The target is a LuxR family transcriptional regulator from Bradyrhizobium.

Target sequence: MADVQEVVLSERERLCLRWAEEGKSSCVIGVILKVSENTVNFHVKNAMRKLETTSRTQCVVKARRLI

Starting minibinder sequence: PSLSAEEVARLAETTDDDDVDEVFNALNRRGISNRTIDSLFDFALSDDDEGLERAARRMSPEDAALARSVVEFLRRLAA

Predicted structure:
């Protein structure tokens, strides 16, 4: 199972990262998507785990090819 | 009583953002801070059982049981 396969982000993860790329805070993203800030933070952290990053900024940069 | 482990398990049967919100809102209603909730995300996403148990020892027994159930739920959701 060597995974050259690219990381797969859920639709929610992609949406959260797209708004984060626009400079929106998790609070604002939550308002936009009609979910809590905690839910946004969860999706961002899960995306960071999938992309093997520890920085939201790095995560957004890496995710750009996937969103 | 507050949100139970059984209620969290019921929520895990669906994979909707609304279900995740219900769990997080319930934690906030118990006075669990967003910082603590963020730590639970880290424990769930990194499989850090020792970190979870260390944090749980600083909580009331009721809050600790809920936190453990939430971490289990998040692990399933993140998979």
């Amino acid at each position: 199972m060597a995974d050259v396969q690219e990381v797969v982000l859920s639709e929610r993860e992609r949406l959260c990262l797209r708004w984060a790329e626009e400079g929106k805070s998790s609070c604002v993203i939550g308002v936009i998507l009609k979910v809590s800030e905690n839910t946004v933070n969860f999706h961002v952290k899960n995306a960071m785990r999938k992309l093997e990053t520890t920085s939201r900024t790095q995560c957004v940069v890496k995710a750009r090819r996937l969103i | 009583p507050s949100l139970s482990a059984e209620e969290v398990a019921r929520l895990a049967e669906t994979t909707d953002d609304d279900d995740v919100d219900e769990v997080f809102n319930a934690l906030n209603r118990r006075g669990i801070s967003n910082r603590t909730i963020d730590s639970l995300f880290d424990f769930a996403l990194s499989d850090d059982d020792e970190g979870l148990e260390r944090a749980a020892r600083r909580m009331s027994p009721e809050d600790a049981a809920l936190a453990r159930s939430v971490v289990e739920f998040l692990r399933r959701l993140a998979a």

All structures and outcomes described here were computed, and none was measured in an experiment.

The first mutant changed binder Leu74 to Lys in helix 5, where the leucine rested against target Phe42. Versus the parent sequence, it was predicted to bind far worse. No reliable binding arrangement emerged, probably because a charged side chain was a poor substitute for a hydrocarbon covering that aromatic ring.

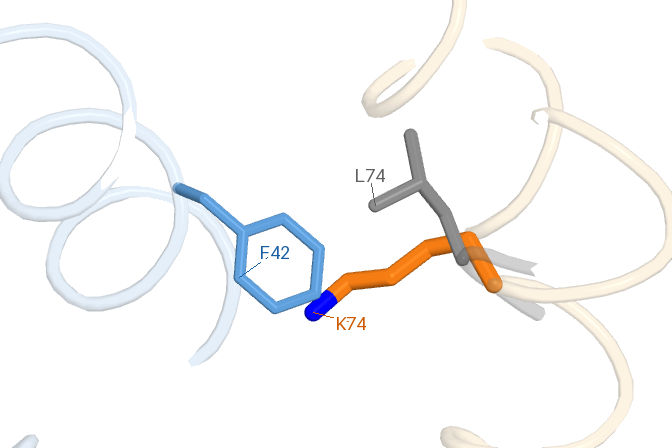
Leu74 to Lys, overlaid on the parent pose beside target Phe42, with the old side chain gray, the new one orange and the target blue. The close-ups each come from a single predicted structure, whose polar contacts are dashed; only those that persist from model to model count as bonds in the text.

The next edit, Leu77 to Val, shortened another helix 5 side chain lying against target Phe42. In the prediction, this form performed better than the parent sequence. The valine only grazed target Phe42 and Asn46, but the binder shifted: its Asp18 took over the salt bridge to target Arg12 from Asp17, which now reached target Ser10 and His43. The gain may have come from this repositioning. Val77 was carried forward.

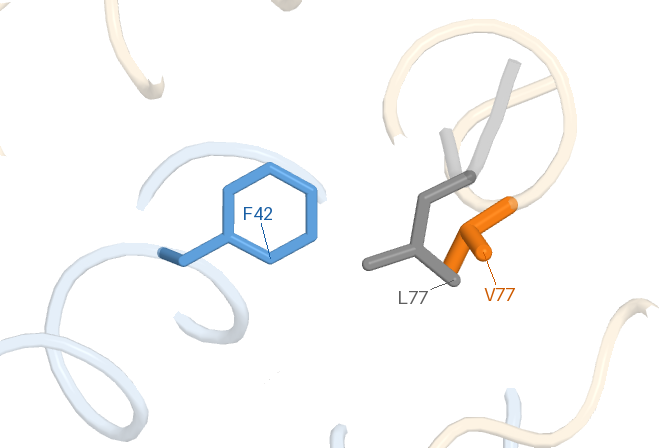
Leu77 to Val beside target Phe42.

Asp18 to Gln, Asn34 to Leu and Leu45 to Val came together. On the target, the aspartate had paired with Arg12, the asparagine had brushed Asn38, and the leucine had spanned Phe42, Lys45 and Asn46. The computed result was strongly unfavorable. Binder Gln18 and Leu34 made no lasting contact, while Val45 kept the leucine's partners and added target Arg49. The lost salt bridge may have mattered, though no edit was isolated.

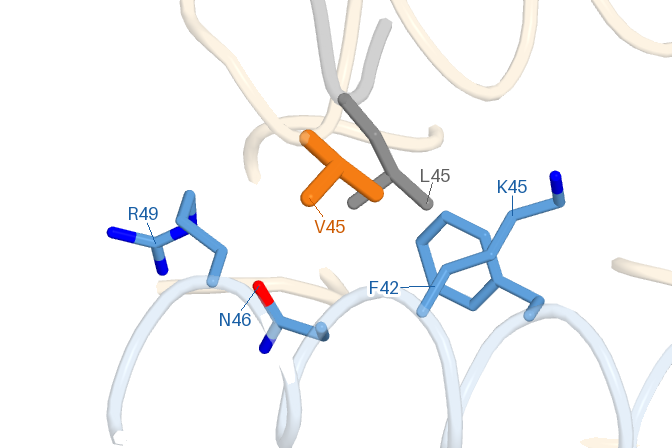
Leu45 to Val among target Phe42, Lys45, Asn46 and Arg49.

In binder helix 2, Phe24 to Leu replaced a ring that touched target Ser36 and Asn38. The effect on predicted binding was a large improvement. The leucine settled against target Asn38 and Thr39. In helix 3, binder Asn34 and Ile37 gained contacts with target Asn38, and binder Asp38 formed a salt bridge with target Lys45. A smaller hydrophobic side chain plausibly let both helices seat more comfortably. Leu24 joined Val77 in the parent sequence.

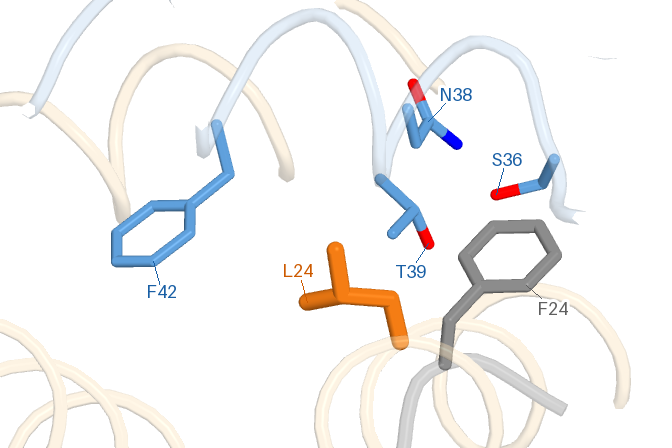
Phe24 to Leu near target Ser36, Asn38, Thr39 and Phe42.

Another mutant combined Asn28 to Thr, Asn34 to His and Leu45 to Tyr. Both asparagines had hydrogen bonded to target Asn38, and the leucine had lain across target Phe42, Lys45, Asn46 and Arg49. Versus the parent sequence, modelled binding was far worse. Binder His34 kept its hydrogen bond, Thr28 made only faint contact, and Tyr45 bonded to the target backbone. Neighboring packing was lost, suggesting a disturbed fit that could not be assigned to one edit.

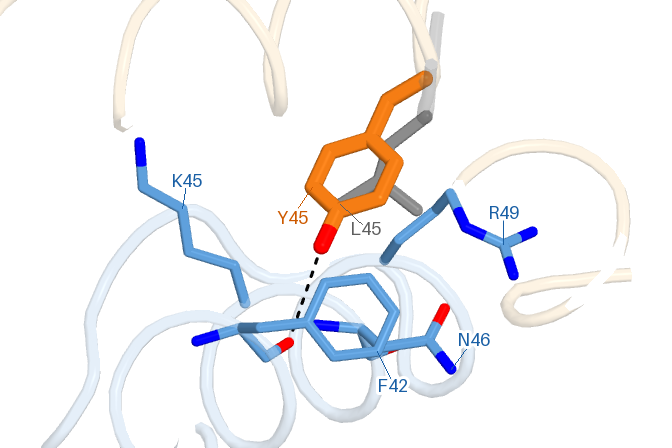
Leu45 to Tyr among target Phe42, Lys45, Asn46 and Arg49.

Next came Asp21 to His, Asp42 to Glu and Leu74 to Ile. Binder Asp21 had hydrogen bonded to target Ser36 and Thr39, Asp42 had paired with target Lys45, and Leu74 had touched target Phe42. This form was predicted to perform far worse than the parent sequence. It could not be placed on the target with confidence. A small carboxylate suits backbone and hydroxyl donors, so losing Asp21 was a plausible cause, although the other edits may have contributed.

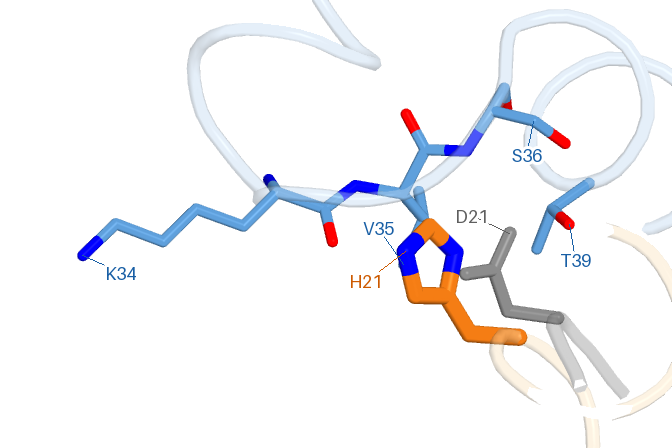
Asp21 to His, overlaid on the parent pose near target Lys34, Val35, Ser36 and Thr39.

Asp38 to Ser, Asp42 to Arg and Leu74 to Lys altered the binder aspartates paired with target Lys45 and the leucine beside target Phe42. The prediction was strongly unfavorable. No dependable complex formed in the model. Lys74 had already been damaging alone, and replacing acids with serine and arginine near a target lysine may have added repulsion.

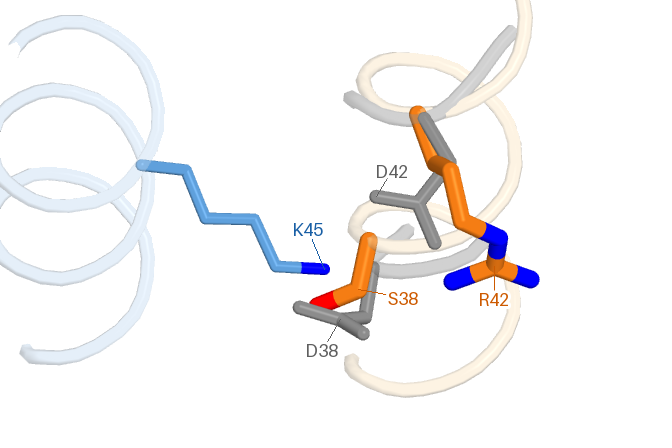
Asp38 to Ser and Asp42 to Arg, overlaid on the parent pose near target Lys45.

Near the binder's C terminus, Ala78 to Asp changed a residue whose backbone hydrogen bonded to target Arg49. The effect on computed binding was a reduction. The aspartate formed a salt bridge with that arginine and touched target Lys50, but the backbone bond was gone. A new charge pair may not repay the cost of drawing its partners away from water.

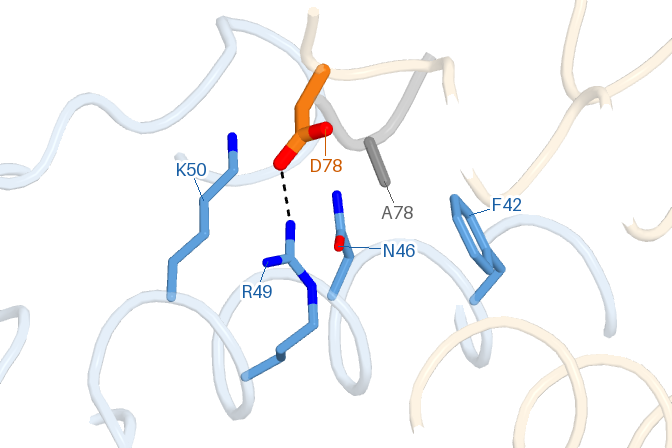
Ala78 to Asp near target Phe42, Asn46, Arg49 and Lys50.

Asn25 to Ser, Asp38 to Asn and Leu74 to Lys followed. The original residues had, respectively, skimmed target Ser36, paired with target Lys45 and covered target Phe42. Versus the parent sequence, this mutant was expected to bind far worse. As with the earlier Lys74 mutants, its placement was uncertain, so that lysine alone could have accounted for the loss.

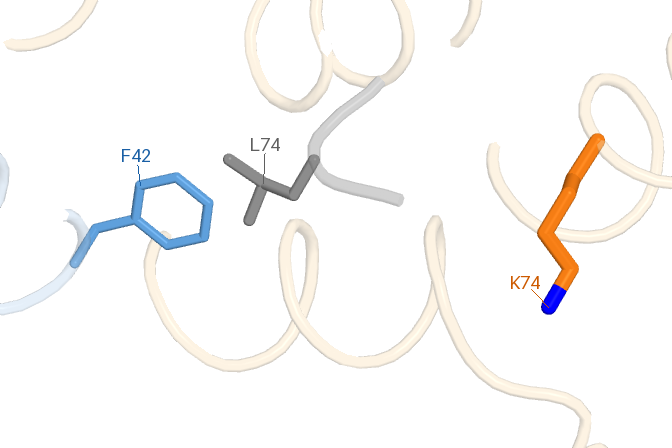
Leu74 to Lys, overlaid on the parent pose beside target Phe42.

In binder helix 3, Phe41 to Trp enlarged a ring nestled among target Asn38, Asn41, Phe42 and Lys45. The modelled form performed far worse than the parent sequence. The tryptophan touched target Phe42 and Asn46, while binder Leu45 lost those same partners. The larger ring seemed to displace its neighbor.

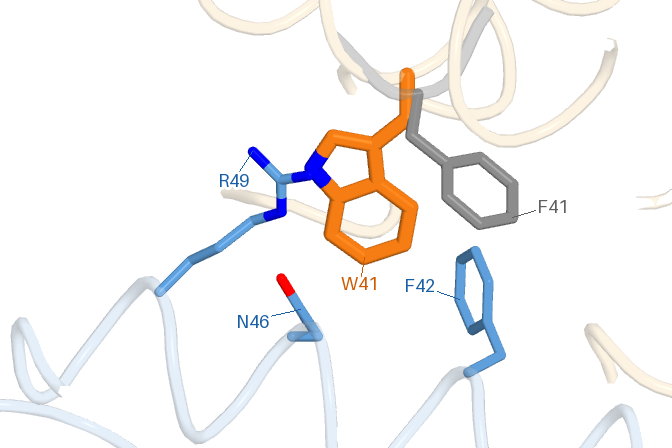
Phe41 to Trp near target Phe42, Asn46 and Arg49, with the parent binder overlaid on the new pose.

Phe41 to Ile was then combined with Leu52 to Val and Val77 to Tyr. The phenylalanine had contacted target Asn38, Asn41, Phe42 and Lys45, Leu52 in helix 4 had no stable target partner, and Val77 had just reached target Phe42. The predicted outcome was favorable. Binder Ile41 kept contact with target Asn38 and Phe42, Tyr77 lay against target Phe42 and His43, and Val52 remained unengaged. Binder Asp38 lost its salt bridge and gained a hydrogen bond to target Asn38. Aromatic packing by the tyrosine may have helped, but the contributions could not be separated. All three edits entered the parent sequence.

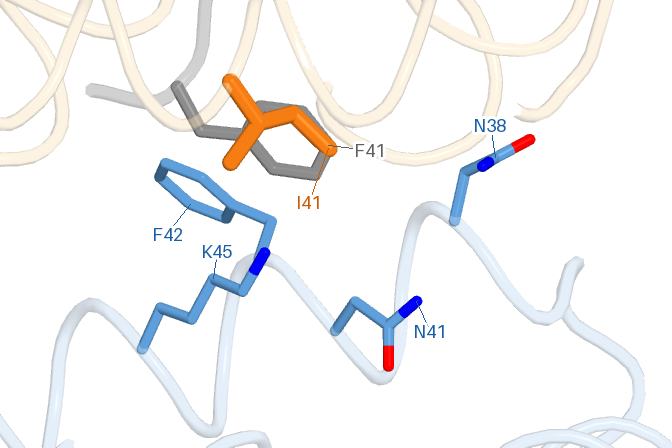
Phe41 to Ile among target Asn38, Asn41, Phe42 and Lys45.

The next mutant carried Ile37 to Leu, Leu45 to Gln and Ala78 to Trp. On the target, the isoleucine had touched Asn38, the leucine had covered Phe42, Lys45 and Asn46, and the alanine backbone had bonded to Arg49. The effect on modelled binding was a large reduction. Binder Leu37 kept its partner, Trp78 reached target Phe42 and Asn46, and Gln45 engaged only target Arg49. Losing the hydrophobic cover of Leu45 was one likely contributor.

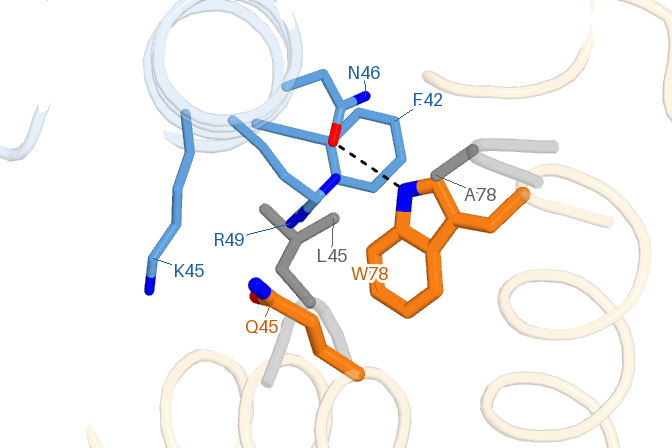
Leu45 to Gln and Ala78 to Trp near target Phe42, Lys45, Asn46 and Arg49.

In binder helix 2, Val20 to Phe replaced a side chain tucked against target Phe42 and His43. Versus the parent sequence, it was predicted to bind worse. The ring met target Thr39 and Phe42 but left His43, and binder Asp18 lost its salt bridge to target Arg12. The added bulk may have nudged the helix out of place.

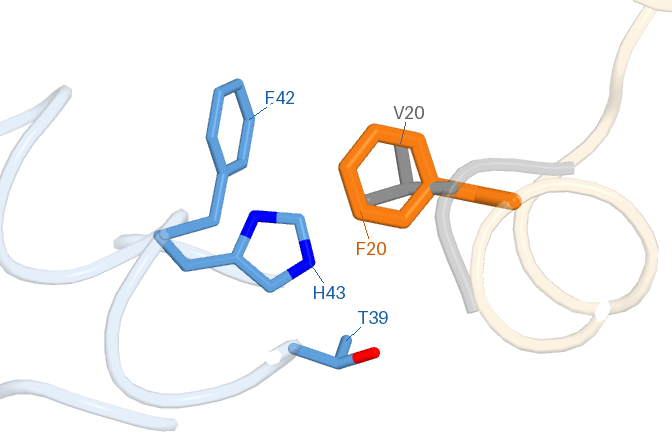
Val20 to Phe near target Thr39, Phe42 and His43.

Val20 to Trp changed the same valine beside target Phe42 and His43. In the model, this form performed far worse than the parent sequence. The tryptophan kept both partners and added target Thr39, while helix 3 contacts around target Asn38 rearranged. The contacts alone did not explain the loss, though crowding was possible.

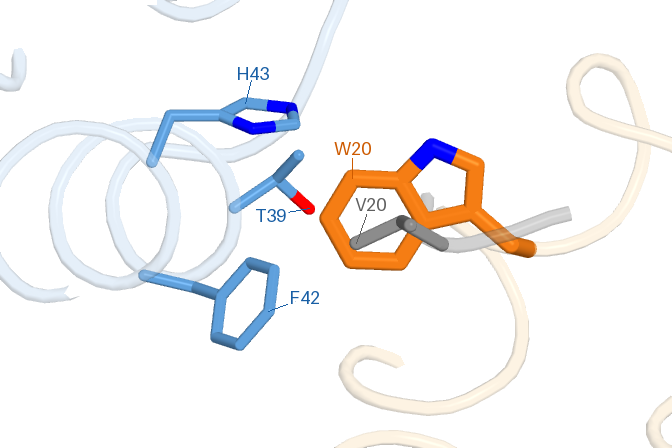
Val20 to Trp near target Thr39, Phe42 and His43.

Val20 to Tyr again altered the binder's contact with target Phe42 and His43. The computed outcome was strongly unfavorable. Of those partners, the tyrosine retained only His43. Together, the aromatic substitutions suggested that this site had room for a compact side chain and little more.

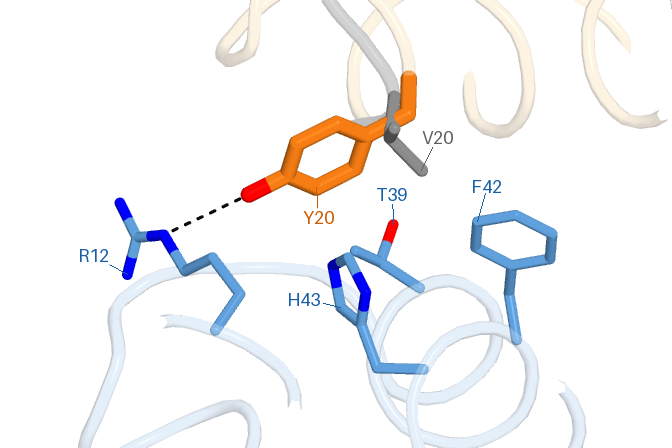
Val20 to Tyr near target Arg12, Thr39, Phe42 and His43.

Val20 to Ser came with Asn34 to His and Leu45 to Asn. On the target, the valine had touched Phe42 and His43, the asparagine had engaged Asn38, and the leucine had spanned Phe42, Lys45 and Asn46. Judged against the parent sequence, the effect on predicted binding was a large reduction. Binder Ser20 and His34 added hydrogen bonds to target His43 and Asn38, respectively, but Asn45 touched only target Arg49. The polar contacts probably could not replace the lost hydrophobic packing.

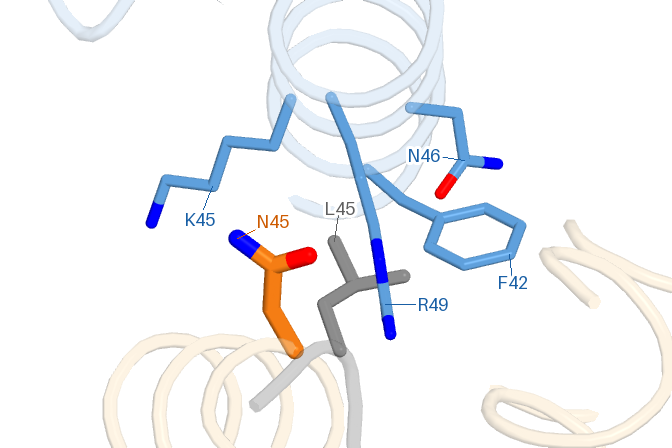
Leu45 to Asn near target Phe42, Lys45, Asn46 and Arg49.

Binder Asp38 to Asn removed the charge from a residue that hydrogen bonded to target Asn38 and Asn41. Versus the parent sequence, the mutant was predicted to bind about equally well. The amide kept those bonds, suggesting that the charge was dispensable in this setting. The edit was not carried forward.

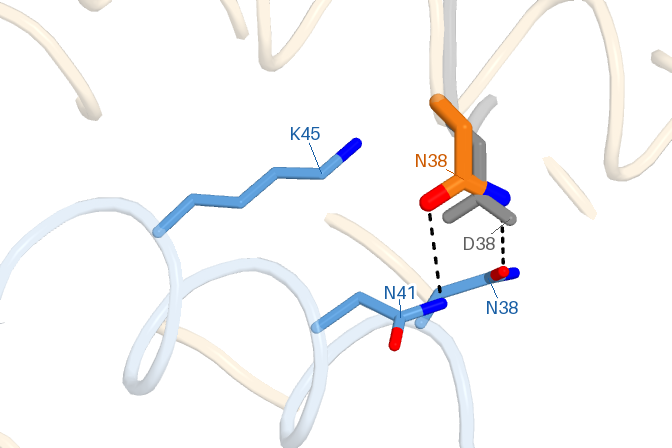
Binder Asp38 to Asn near target Asn38, Asn41 and Lys45.

The best design overall combined Phe24 to Leu, Phe41 to Ile, Leu52 to Val and Leu77 to Tyr, the last by way of valine. It was predicted to bind far better than the starting design, and its interface was modelled with confidence.

Final sequence: PSLSAEEVARLAETTDDDDVDEVLNALNRRGISNRTIDSLIDFALSDDDEGVERAARRMSPEDAALARSVVEFLRRYAA

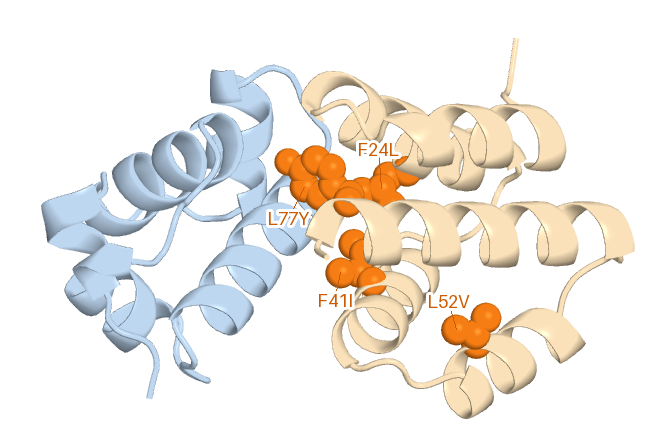
The whole final complex, with the target pale blue, the binder pale orange and the side chains that differ from the start as orange spheres.

The predictions favored a binder that surrounded target Phe42 with hydrophobic side chains from positions 20, 41, 45, 74 and 77. Size appeared to matter: valine outranked the aromatic residues tried at 20, and leucine outranked phenylalanine at nearby 24. Isoleucine at 41 and tyrosine at 77 were favored as part of a group with Val52. Leucine remained the preferred choice at 45 and 74, although position 45 was never changed alone.

Around this core, the favored design supplied short polar side chains. Binder Asp18 and Asp42 paired with target Arg12 and Lys45, respectively, and binder Asp21 hydrogen bonded to target Ser36 and Thr39. Binder Asn34 and Ile37 met target Asn38, either aspartate or asparagine served at binder position 38, and the backbone of Ala78 held target Arg49. The predictions argued against lysine at binder position 74, aromatic rings at 20, tryptophan at 41 and aspartate at 78 and, less certainly, against trading the packing of Leu45 for polar contacts.